# Fitting a nanobody to a universal stress protein

A tryptophan in a loop just ahead of a helix is the landmark of this site on a universal stress protein from Alphaproteobacteria. The binder is a nanobody. Every structure and binding outcome here is a computed prediction, and none comes from an experiment.

Target: MADQQNHIPGKITYLVSVDESDDCRVAMRMAALRARNTGGQVVLLYVIEPASFQHWGAVSEVMVEERRQEAEERLQTLAAEVHDYADIRPVLFVEEGSKLEQILKLIDNEPDIHAMVLGCAPEGKGSNDLVQELSNELTKRLRIPLLIVPGNLTDEQIKNLT

Starting nanobody: QVQLVESGGRLVQTGGSLRLSCAASGDTFSIRLLGWFRQAPGKEREFVAAIRVKDDSTYYADSVAGRFTISRDNAKNTVALQMNSLKPEDTAIYYCAAKVKEAIGIYKDYWGQGTQVTVSS

Computed backbone of the complex, before any changes:
């Protein structure tokens, strides 16, 4: 089909970077409800960082494959949650590499992604390095807005903000 | 935190055998790999052998395959390296290593202090 049909005004596709932590759920739920309200979509990206396995010879490949299987299982769990929460079947990606570069690459390769939702970790509950890295890219490589939300929002609070 | 303590390094003659041992302590339930690396003077540390905690499958560098055997005793939290048919090029400091799952999606390597193996001609 022609590229002229890849953007439908008012329908927003939201990207969420997910992992094994609970921090991603607030961002995912925010993205899901915002997408539902506009007839849009959710894209979930899980990035495996294989540098943690390098230098261990042939066992490195086995460990990366095990991590890929774990990531796929996590994505299926999160996809079911998005479906239960917002009646959306999200698009799922597993990529290997650095989180920042794989996020930027996906945004470049998928023109339908219109925004990214990021959660801020609550005090003492994790790191906000990705939020900082992506915010630094707003004046450089990043072509979509970021929606940055507190990671400790309740479901009622998320509902009230969407 | 994981602590690793090696033992068994010494001087041996070419063709000889040697067994290294490594005791793991601390948060050992999070260990996913145990292994041995070595570093000769002026060279980078290189992989020698590993054993997966999940299934005890073993992996070896090509340079030691068939001569070295890695094994583990889960009850004692020890890993051993049996080195046979030793060559002068096996001379190095041997380090015990553990790959530990620190958190969701995060793995870290822990290292022992090293034990010197010297193979004379």
């Amino acid at each position: 089909m022609a590229d002229q049909q890849n953007h439908i005004p008012g329908k927003i596709t939201y990207l969420v970077s997910v992992d094994e932590s609970d921090d991603c759920r607030v961002a995912m739920r925010m993205a899901a409800l915002r997408a539902r309200n506009t007839g849009g979509q959710v894209v979930l990206l899980y990035v495996i960082e294989p540098a943690s396995f390098q230098h261990w010879g042939a066992v490195s490949e086995v460990m990366v494959e095990e991590r890929r299987q774990e990531a796929e299982e996590r994505l299926q769990t999160l996809a079911a949650e998005v479906h239960d929460y917002a009646d959306i079947r999200p698009v799922l990606f597993v990529e290997e590499g650095s989180k920042l570069e794989q996020i930027l690459k996906l945004i470049d390769n998928e023109p339908d992604i219109h925004a990214m939702v990021l959660g801020c970790a609550p005090e003492g509950k994790g790191s906000n390095d990705l939020v900082q890295e992506l915010s630094n890219e707003l004046t450089k490589r990043l072509r979509i807005p970021l929606l940055i939300v507190p990671g400790n929002l309740t479901d009622e609070q998320i509902k009230n903000l969407t | 935190q994981v602590q690793l303590v090696e033992s068994g390094g010494r001087l041996v003659q070419t063709g000889g055998s040697l067994r290294l041992s490594c005791a793991a302590s601390g948060d050992t339930f999070s260990i996913r790999l145990l292994g041995w690396f070595r570093q000769a003077p002026g060279k980078e540390r290189e992989f020698v052998a590993a054993i997966r905690v999940k299934d005890d499958s073993t992996y070896y560098a090509d340079s030691v395959a068939g001569r070295f055997t890695i094994s583990r005793d889960n009850a004692k939290n020890t890993v051993a390296l049996q080195m046979n048919s030793l060559k002068p090029e096996d001379t190095a400091i041997y380090y015990c290593a553990a790959k530990v799952k620190e958190a969701i999606g995060i793995y870290k390597d822990y290292w022992g202090q090293g034990t010197q193996v010297t193979v004379s001609s």

Numbering is sequential along each chain and follows no antibody scheme. At the start, target Trp56 is surrounded by binder Leu33, Phe37, Phe47, Ala50, Ala97, Lys99 and Asp109. Each candidate carries replacements in the nanobody and is compared with the parent, the best design so far. Only a superior candidate passes its replacements on.

## 1. K54R/Y107F

What happens with arginine in CDR2 and phenylalanine in CDR3?

Result: Predicted affinity decreases. Binder Arg54 forms salt bridges with target Glu66 and Glu73, while Phe107 keeps target Arg67 and trades Phe53 for Glu70. Binder Phe47 leaves target Trp56 and Gly57, and binder Leu33 leaves target Val59. The lost packing may outweigh the new charge pairs.

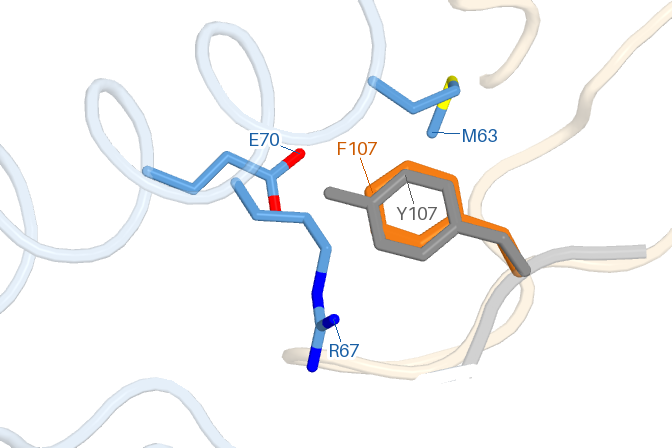
Y107F near target Met63, Arg67 and Glu70, with the old binder laid onto the new pose (old side chain gray, new orange, target residues blue). Throughout, dashed lines are the polar contacts of just the one model drawn; the text goes by what most predictions agree on, which may be fewer bonds.

## 2. Y59H/Y107L

Can histidine and leucine stand in for two tyrosines?

Result: The candidate is inferior by the score. In CDR2, binder Tyr59 covers target Ala58, Val59 and Val62, whereas histidine reaches only Val59. Binder Leu107 keeps target Arg67 but loses Phe53. Both smaller side chains cover less surface, a likely cost.

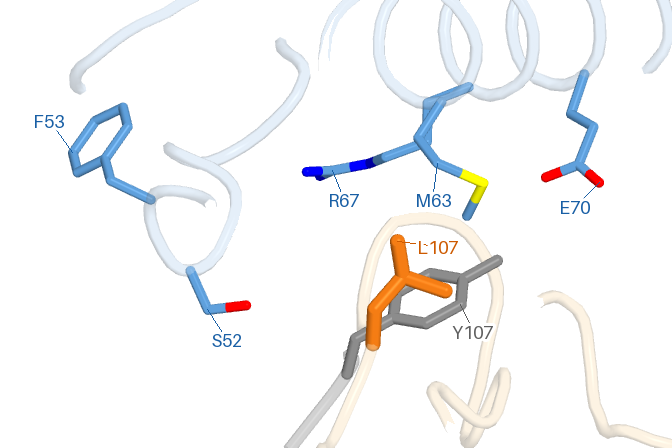
Y107L near target Phe53, Arg67 and Glu70.

## 3. K99E/K101R

How do glutamate and arginine compare with two CDR3 lysines?

Result: Predicted affinity increases, and this becomes the parent. Binder Lys99 hydrogen-bonds to the backbone of target Ser52 and packs against Phe53 and Trp56. Glutamate keeps only Trp56 of these but adds a salt bridge to target Arg67. Binder Arg101 just grazes target Glu70, and binder Asp109 gains a hydrogen bond to target His55. Better charge matching is plausible, though neither replacement is tested alone.

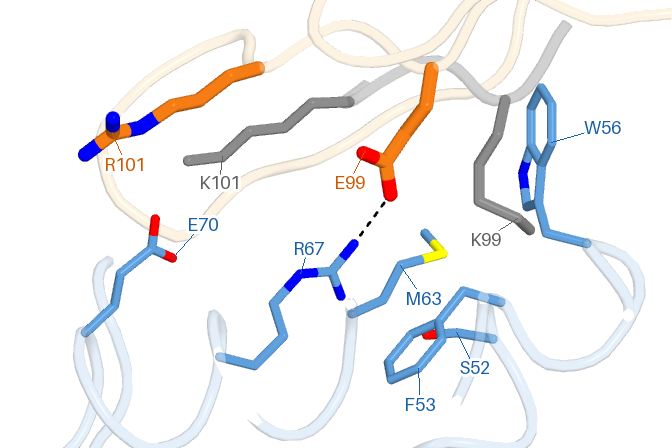
K99E/K101R near target Phe53, Trp56, Arg67 and Glu70.

## 4. A50L/R52V

What follows from two branched, nonpolar residues in CDR2?

Result: Predicted affinity decreases sharply, and no reliable binding arrangement emerges. In the parent, binder Ala50 touches target Trp56, while binder Arg52 lies against target Val59 and Val62 and pairs with Glu66. Leucine may crowd the tryptophan, and valine cannot make the salt bridge.

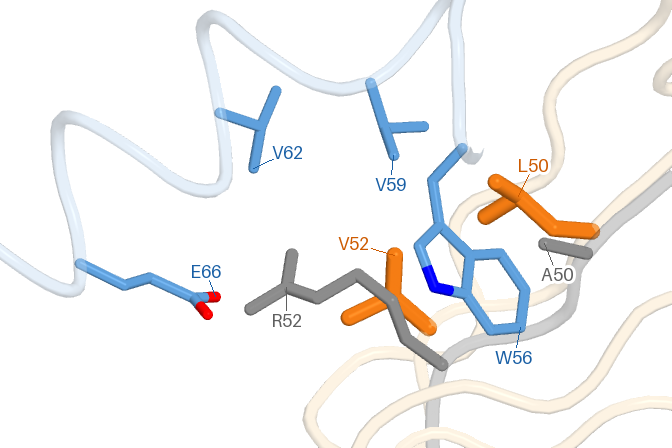
A50L/R52V near target Trp56, Val59, Val62 and Glu66.

## 5. Y107D/D109Q

What if CDR3 gains an aspartate at one position and gives one up at another?

Result: By the score, this is inferior. Binder Asp107 forms a salt bridge with target Arg67, but binder Glu99 loses its own, and the tyrosine's hydrogen bond to target Glu70 disappears. Binder Gln109 bonds to target Ser52, where aspartate bonds to His55 and Trp56. The new interactions seem a poor exchange.

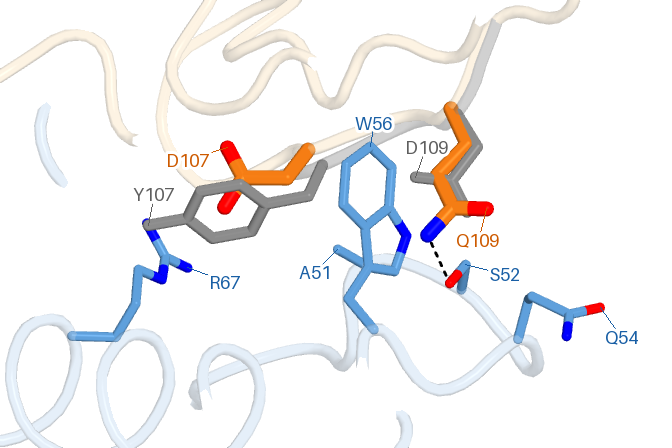
Y107D/D109Q near target Ser52, Trp56 and Arg67, with the old binder laid onto the new pose.

## 6. R52K/E99Q

How do two chemically similar substitutes fare?

Result: Predicted affinity decreases. Binder Lys52 keeps the salt bridge to target Glu66 but loses arginine's packing against target Val59 and Val62. Neutral binder Gln99 still touches target Trp56 but no longer pairs with Arg67. Either loss could matter.

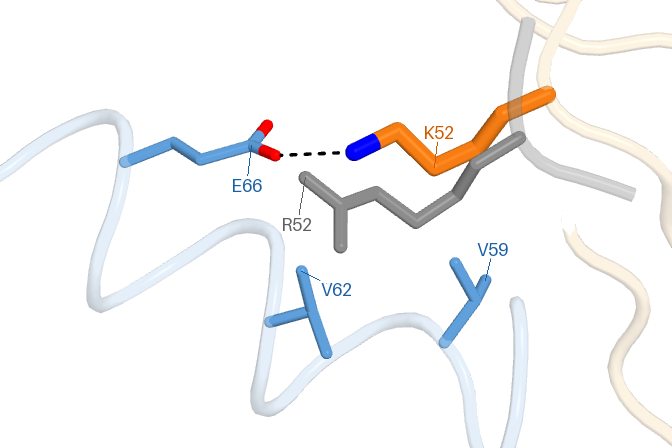
R52K near target Val59, Val62 and Glu66.

## 7. R32N/L33D

What do asparagine and aspartate do in CDR1?

Result: The candidate is superior by the score and becomes the parent. Binder Asn32 makes no lasting contact, whereas arginine forms salt bridges with target Glu66 and Glu70. Binder Asp33 keeps target Trp56 but loses leucine's contacts with Val59 and Met63. These losses do not explain the improvement.

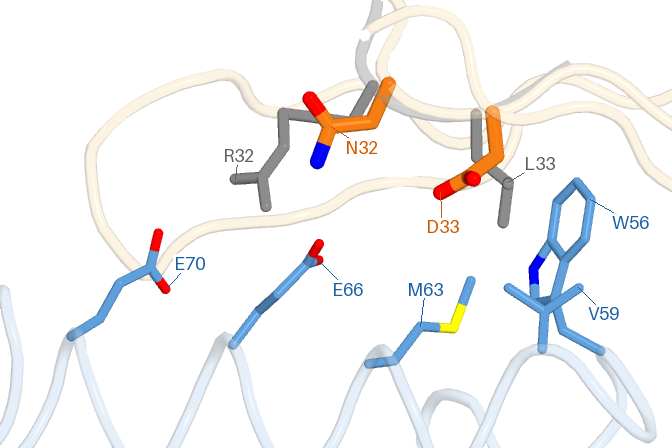
R32N/L33D near target Trp56, Val59, Met63, Glu66 and Glu70.

## 8. R52F/A97V

What comes of phenylalanine in CDR2 with valine in CDR3?

Result: Predicted affinity decreases greatly. Binder Phe52 packs against target Val59, Val62 and Glu66 but offers no salt bridge, and binder Glu99 now sits near the like-charged target Glu66. Binder Val97 still touches target Trp56. Unmatched charge, crowding of the tryptophan, or both may be responsible.

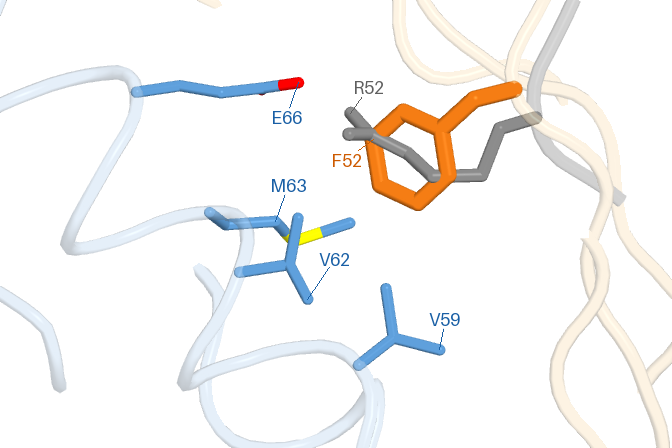
R52F near target Val59, Val62 and Glu66.

## 9. Y59D

Does aspartate suit this CDR2 position?

Result: The candidate is far inferior by the score, and its placement on the target is uncertain. Binder Tyr59 rests on target Ala58, Val59 and Val62. A short, charged side chain is probably a poor cover for this nonpolar stretch of helix.

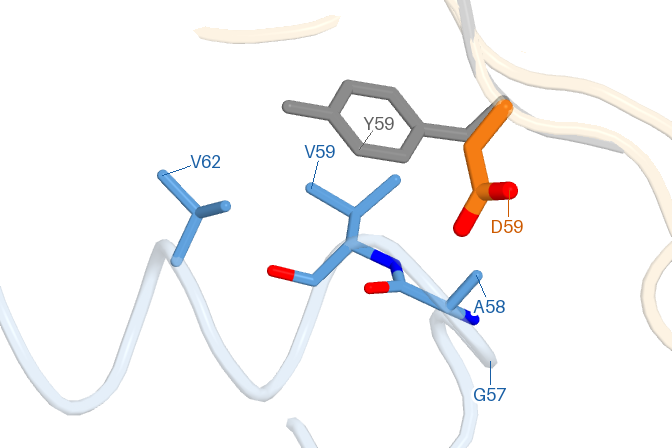
Y59D near target Ala58, Val59 and Val62, with the variant laid onto the parent's pose.

## 10. A50V/A97L

What happens when alanines in CDR2 and CDR3 both grow?

Result: Predicted affinity decreases steeply. Both new side chains touch target Trp56, and binder Val50 also reaches target Val59. However, binder Asp109 loses its hydrogen bond and packing with Trp56, and binder Tyr59 leaves target Ala58. The added bulk appears to disturb the fit.

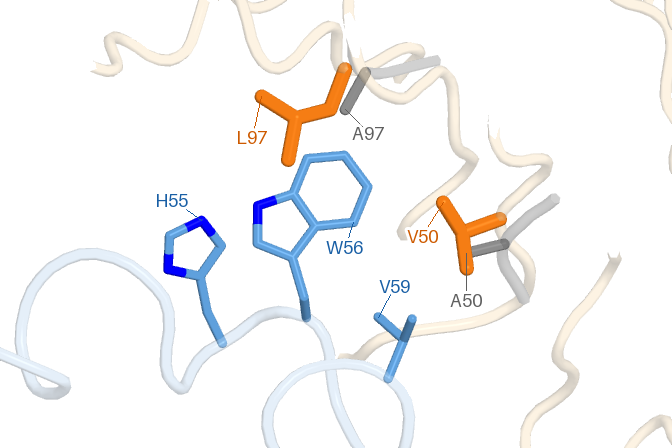
A50V/A97L near target His55, Trp56 and Val59.

## 11. I106M/Y107G

How does CDR3 respond to methionine followed by glycine?

Result: This is far inferior by the score, with no dependable model of the complex. In the parent, binder Ile106 only brushes target Glu20, while binder Tyr107 packs against target Arg67 and Glu70 and hydrogen-bonds to the latter. Removing that side chain is the likelier cause.

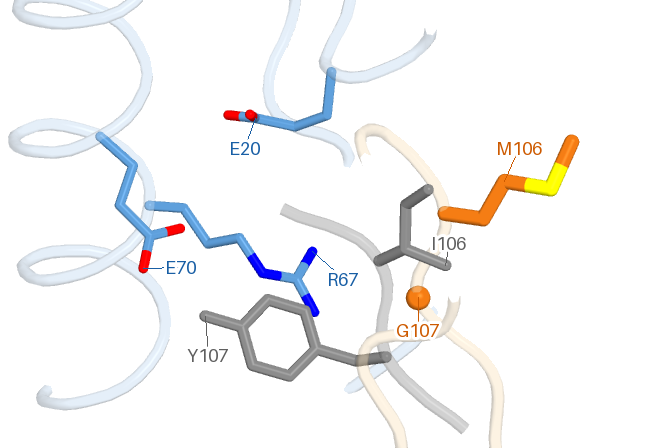
I106M/Y107G near target Glu20, Arg67 and Glu70.

## 12. Y107E/D109R

What does a new pair of opposite charges do in CDR3?

Result: Predicted affinity decreases sharply, and the binding arrangement is unresolved. Glutamate removes the binder's ring and could bring negative charge near target Glu70. Arginine puts a long, positive side chain where binder Asp109 bonds to target His55 and Trp56. Either could spoil the fit.

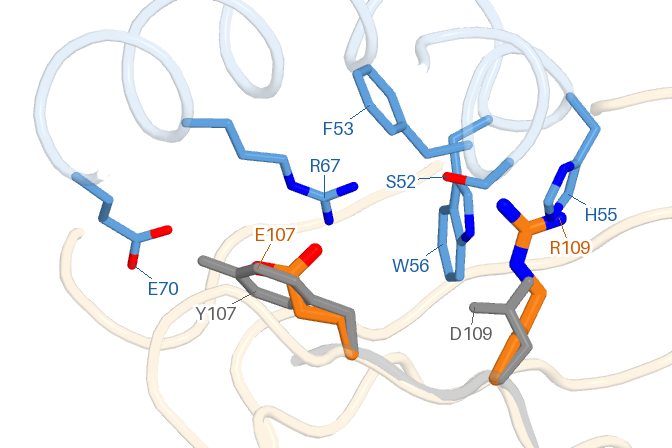
Y107E/D109R near target His55, Trp56, Arg67 and Glu70, with the variant laid onto the parent's pose.

## 13. R52S/D109S

Can serines take over from two charged residues?

Result: The score marks this candidate as far inferior, and it has no trustworthy placement. Binder Ser52 is uncharged and probably too short to reach target Glu66. Binder Ser109 lacks the carboxylate suited to bonding with both target His55 and Trp56.

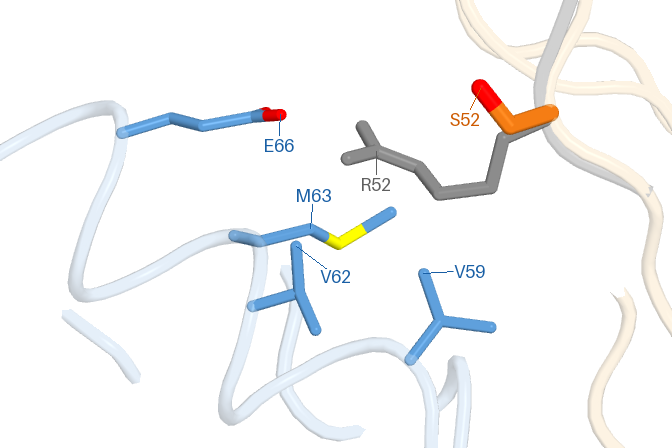
R52S near target Val59, Val62 and Glu66, with the variant laid onto the parent's pose.

## 14. D109T

How does threonine compare with this CDR3 aspartate?

Result: Predicted affinity decreases. Binder Thr109 keeps the packing and hydrogen bond with target Trp56 but loses the bond to His55. Although binder Asp33 gains contact with target Met63, the result suggests that engaging both loop residues matters.

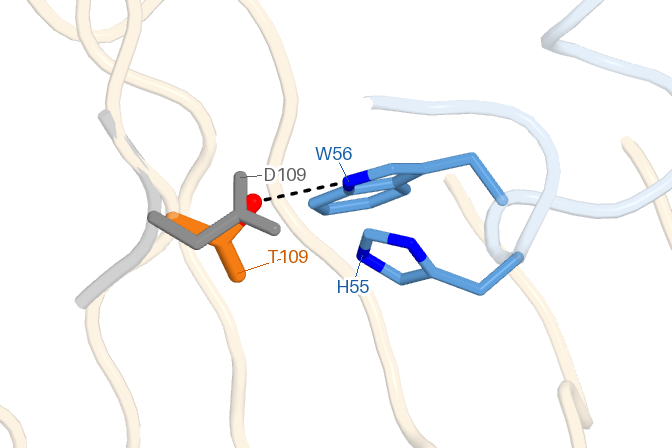
D109T near target His55 and Trp56.

## 15. Y107I

Can isoleucine do the work of this CDR3 tyrosine?

Result: It is far inferior by the score and yields no convincing complex. Isoleucine has neither a flat ring to lay against target Arg67 nor a hydroxyl for target Glu70. Nonpolar bulk alone appears insufficient.

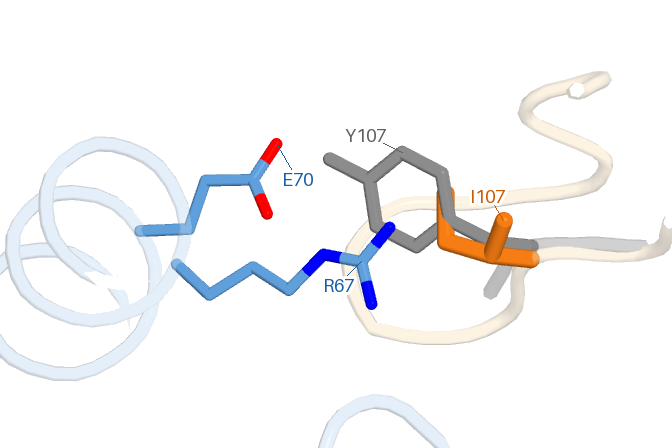
Y107I near target Arg67 and Glu70, with the variant laid onto the parent's pose.

## 16. A97L

What does leucine do here without a second replacement?

Result: Predicted affinity decreases greatly. Binder Leu97 touches target Trp56, as alanine does, but binder Asp109 stops packing against that ring. This replacement alone is enough for a large loss, probably because space is tight.

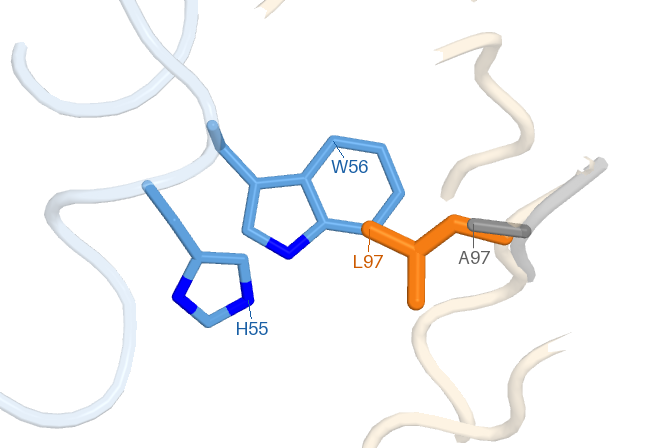
A97L near target His55 and Trp56.

## 17. G105L

What happens when a CDR3 glycine becomes leucine?

Result: Predicted affinity increases, making this the parent. Binder Gly105 only skims target Glu20 and Glu70. Leucine packs against target Tyr46 on a strand and Arg67, Glu70, Ala71 and Arg74 on the helix, with a backbone hydrogen bond to Glu70. Covering this surface likely outweighs binder Arg52 losing touch with target Val59.

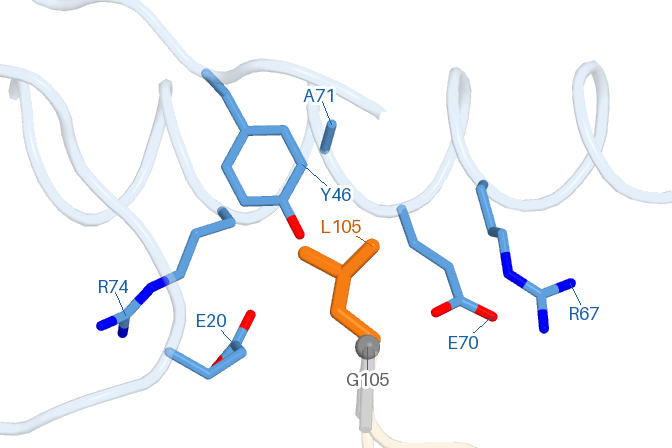
G105L near target Tyr46, Arg67, Glu70, Ala71 and Arg74.

## 18. I106V

Does shortening the neighbouring isoleucine matter?

Result: Predicted affinity is essentially unchanged, so the parent stays. Both side chains pack against target Glu20, suggesting that the extra carbon adds little.

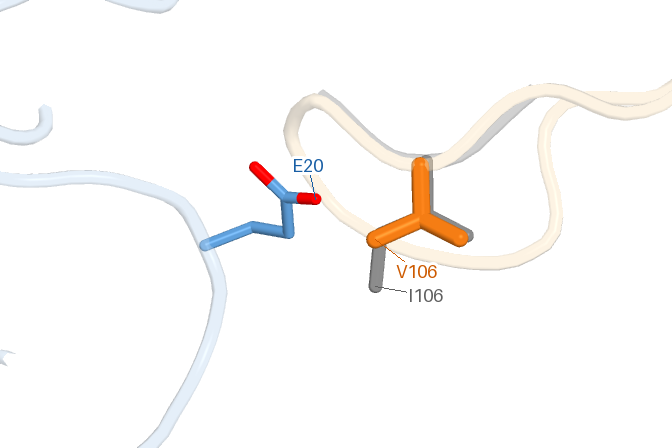
I106V near target Glu20.

## What the target wants

The best design is candidate 17, which carries R32N/L33D/K99E/K101R/G105L. It is far superior to the start by the score, and its interface is predicted with confidence.

Final nanobody: QVQLVESGGRLVQTGGSLRLSCAASGDTFSINDLGWFRQAPGKEREFVAAIRVKDDSTYYADSVAGRFTISRDNAKNTVALQMNSLKPEDTAIYYCAAEVREAILIYKDYWGQGTQVTVSS

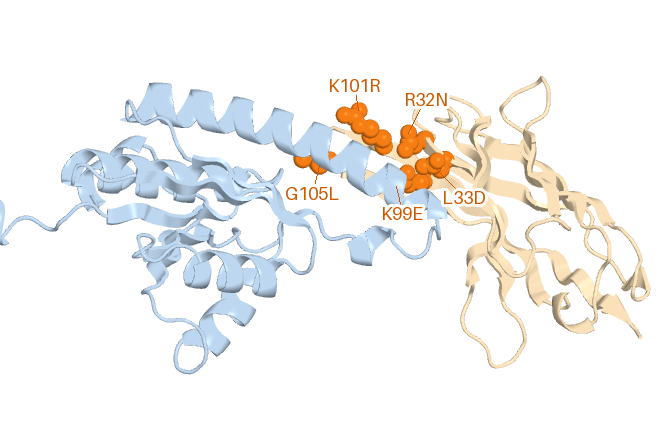
The final complex, with the target pale blue, the binder pale orange and side chains that differ from the start as orange spheres.

Around target His55 and Trp56, the predictions favor a close-fitting pocket: aromatic binder Phe37, Phe47 and Trp111, small Ala50 and Ala97, and hydrogen-bonding Asp109.

Along the helix, they favor binder Tyr59 over target Ala58 and Val59, and binder Tyr107 against target Arg67 and Glu70. Binder Leu105 supplies nonpolar packing between the helix and target Tyr46. Charges are complementary, with binder Arg52, Glu99 and Arg101 pairing with target Glu66, Arg67 and Glu70, respectively. Binder position 106 accepts isoleucine or valine, and the advantage of Asn32 with Asp33 remains unexplained.

The predictions argue against adding bulk beside target Trp56, stripping the ring from binder Tyr59 or Tyr107, and giving up binder Arg52 or Asp109, although Ala50 and Arg52 are only ever replaced alongside another residue. They also caution against adding salt bridges at the expense of existing packing.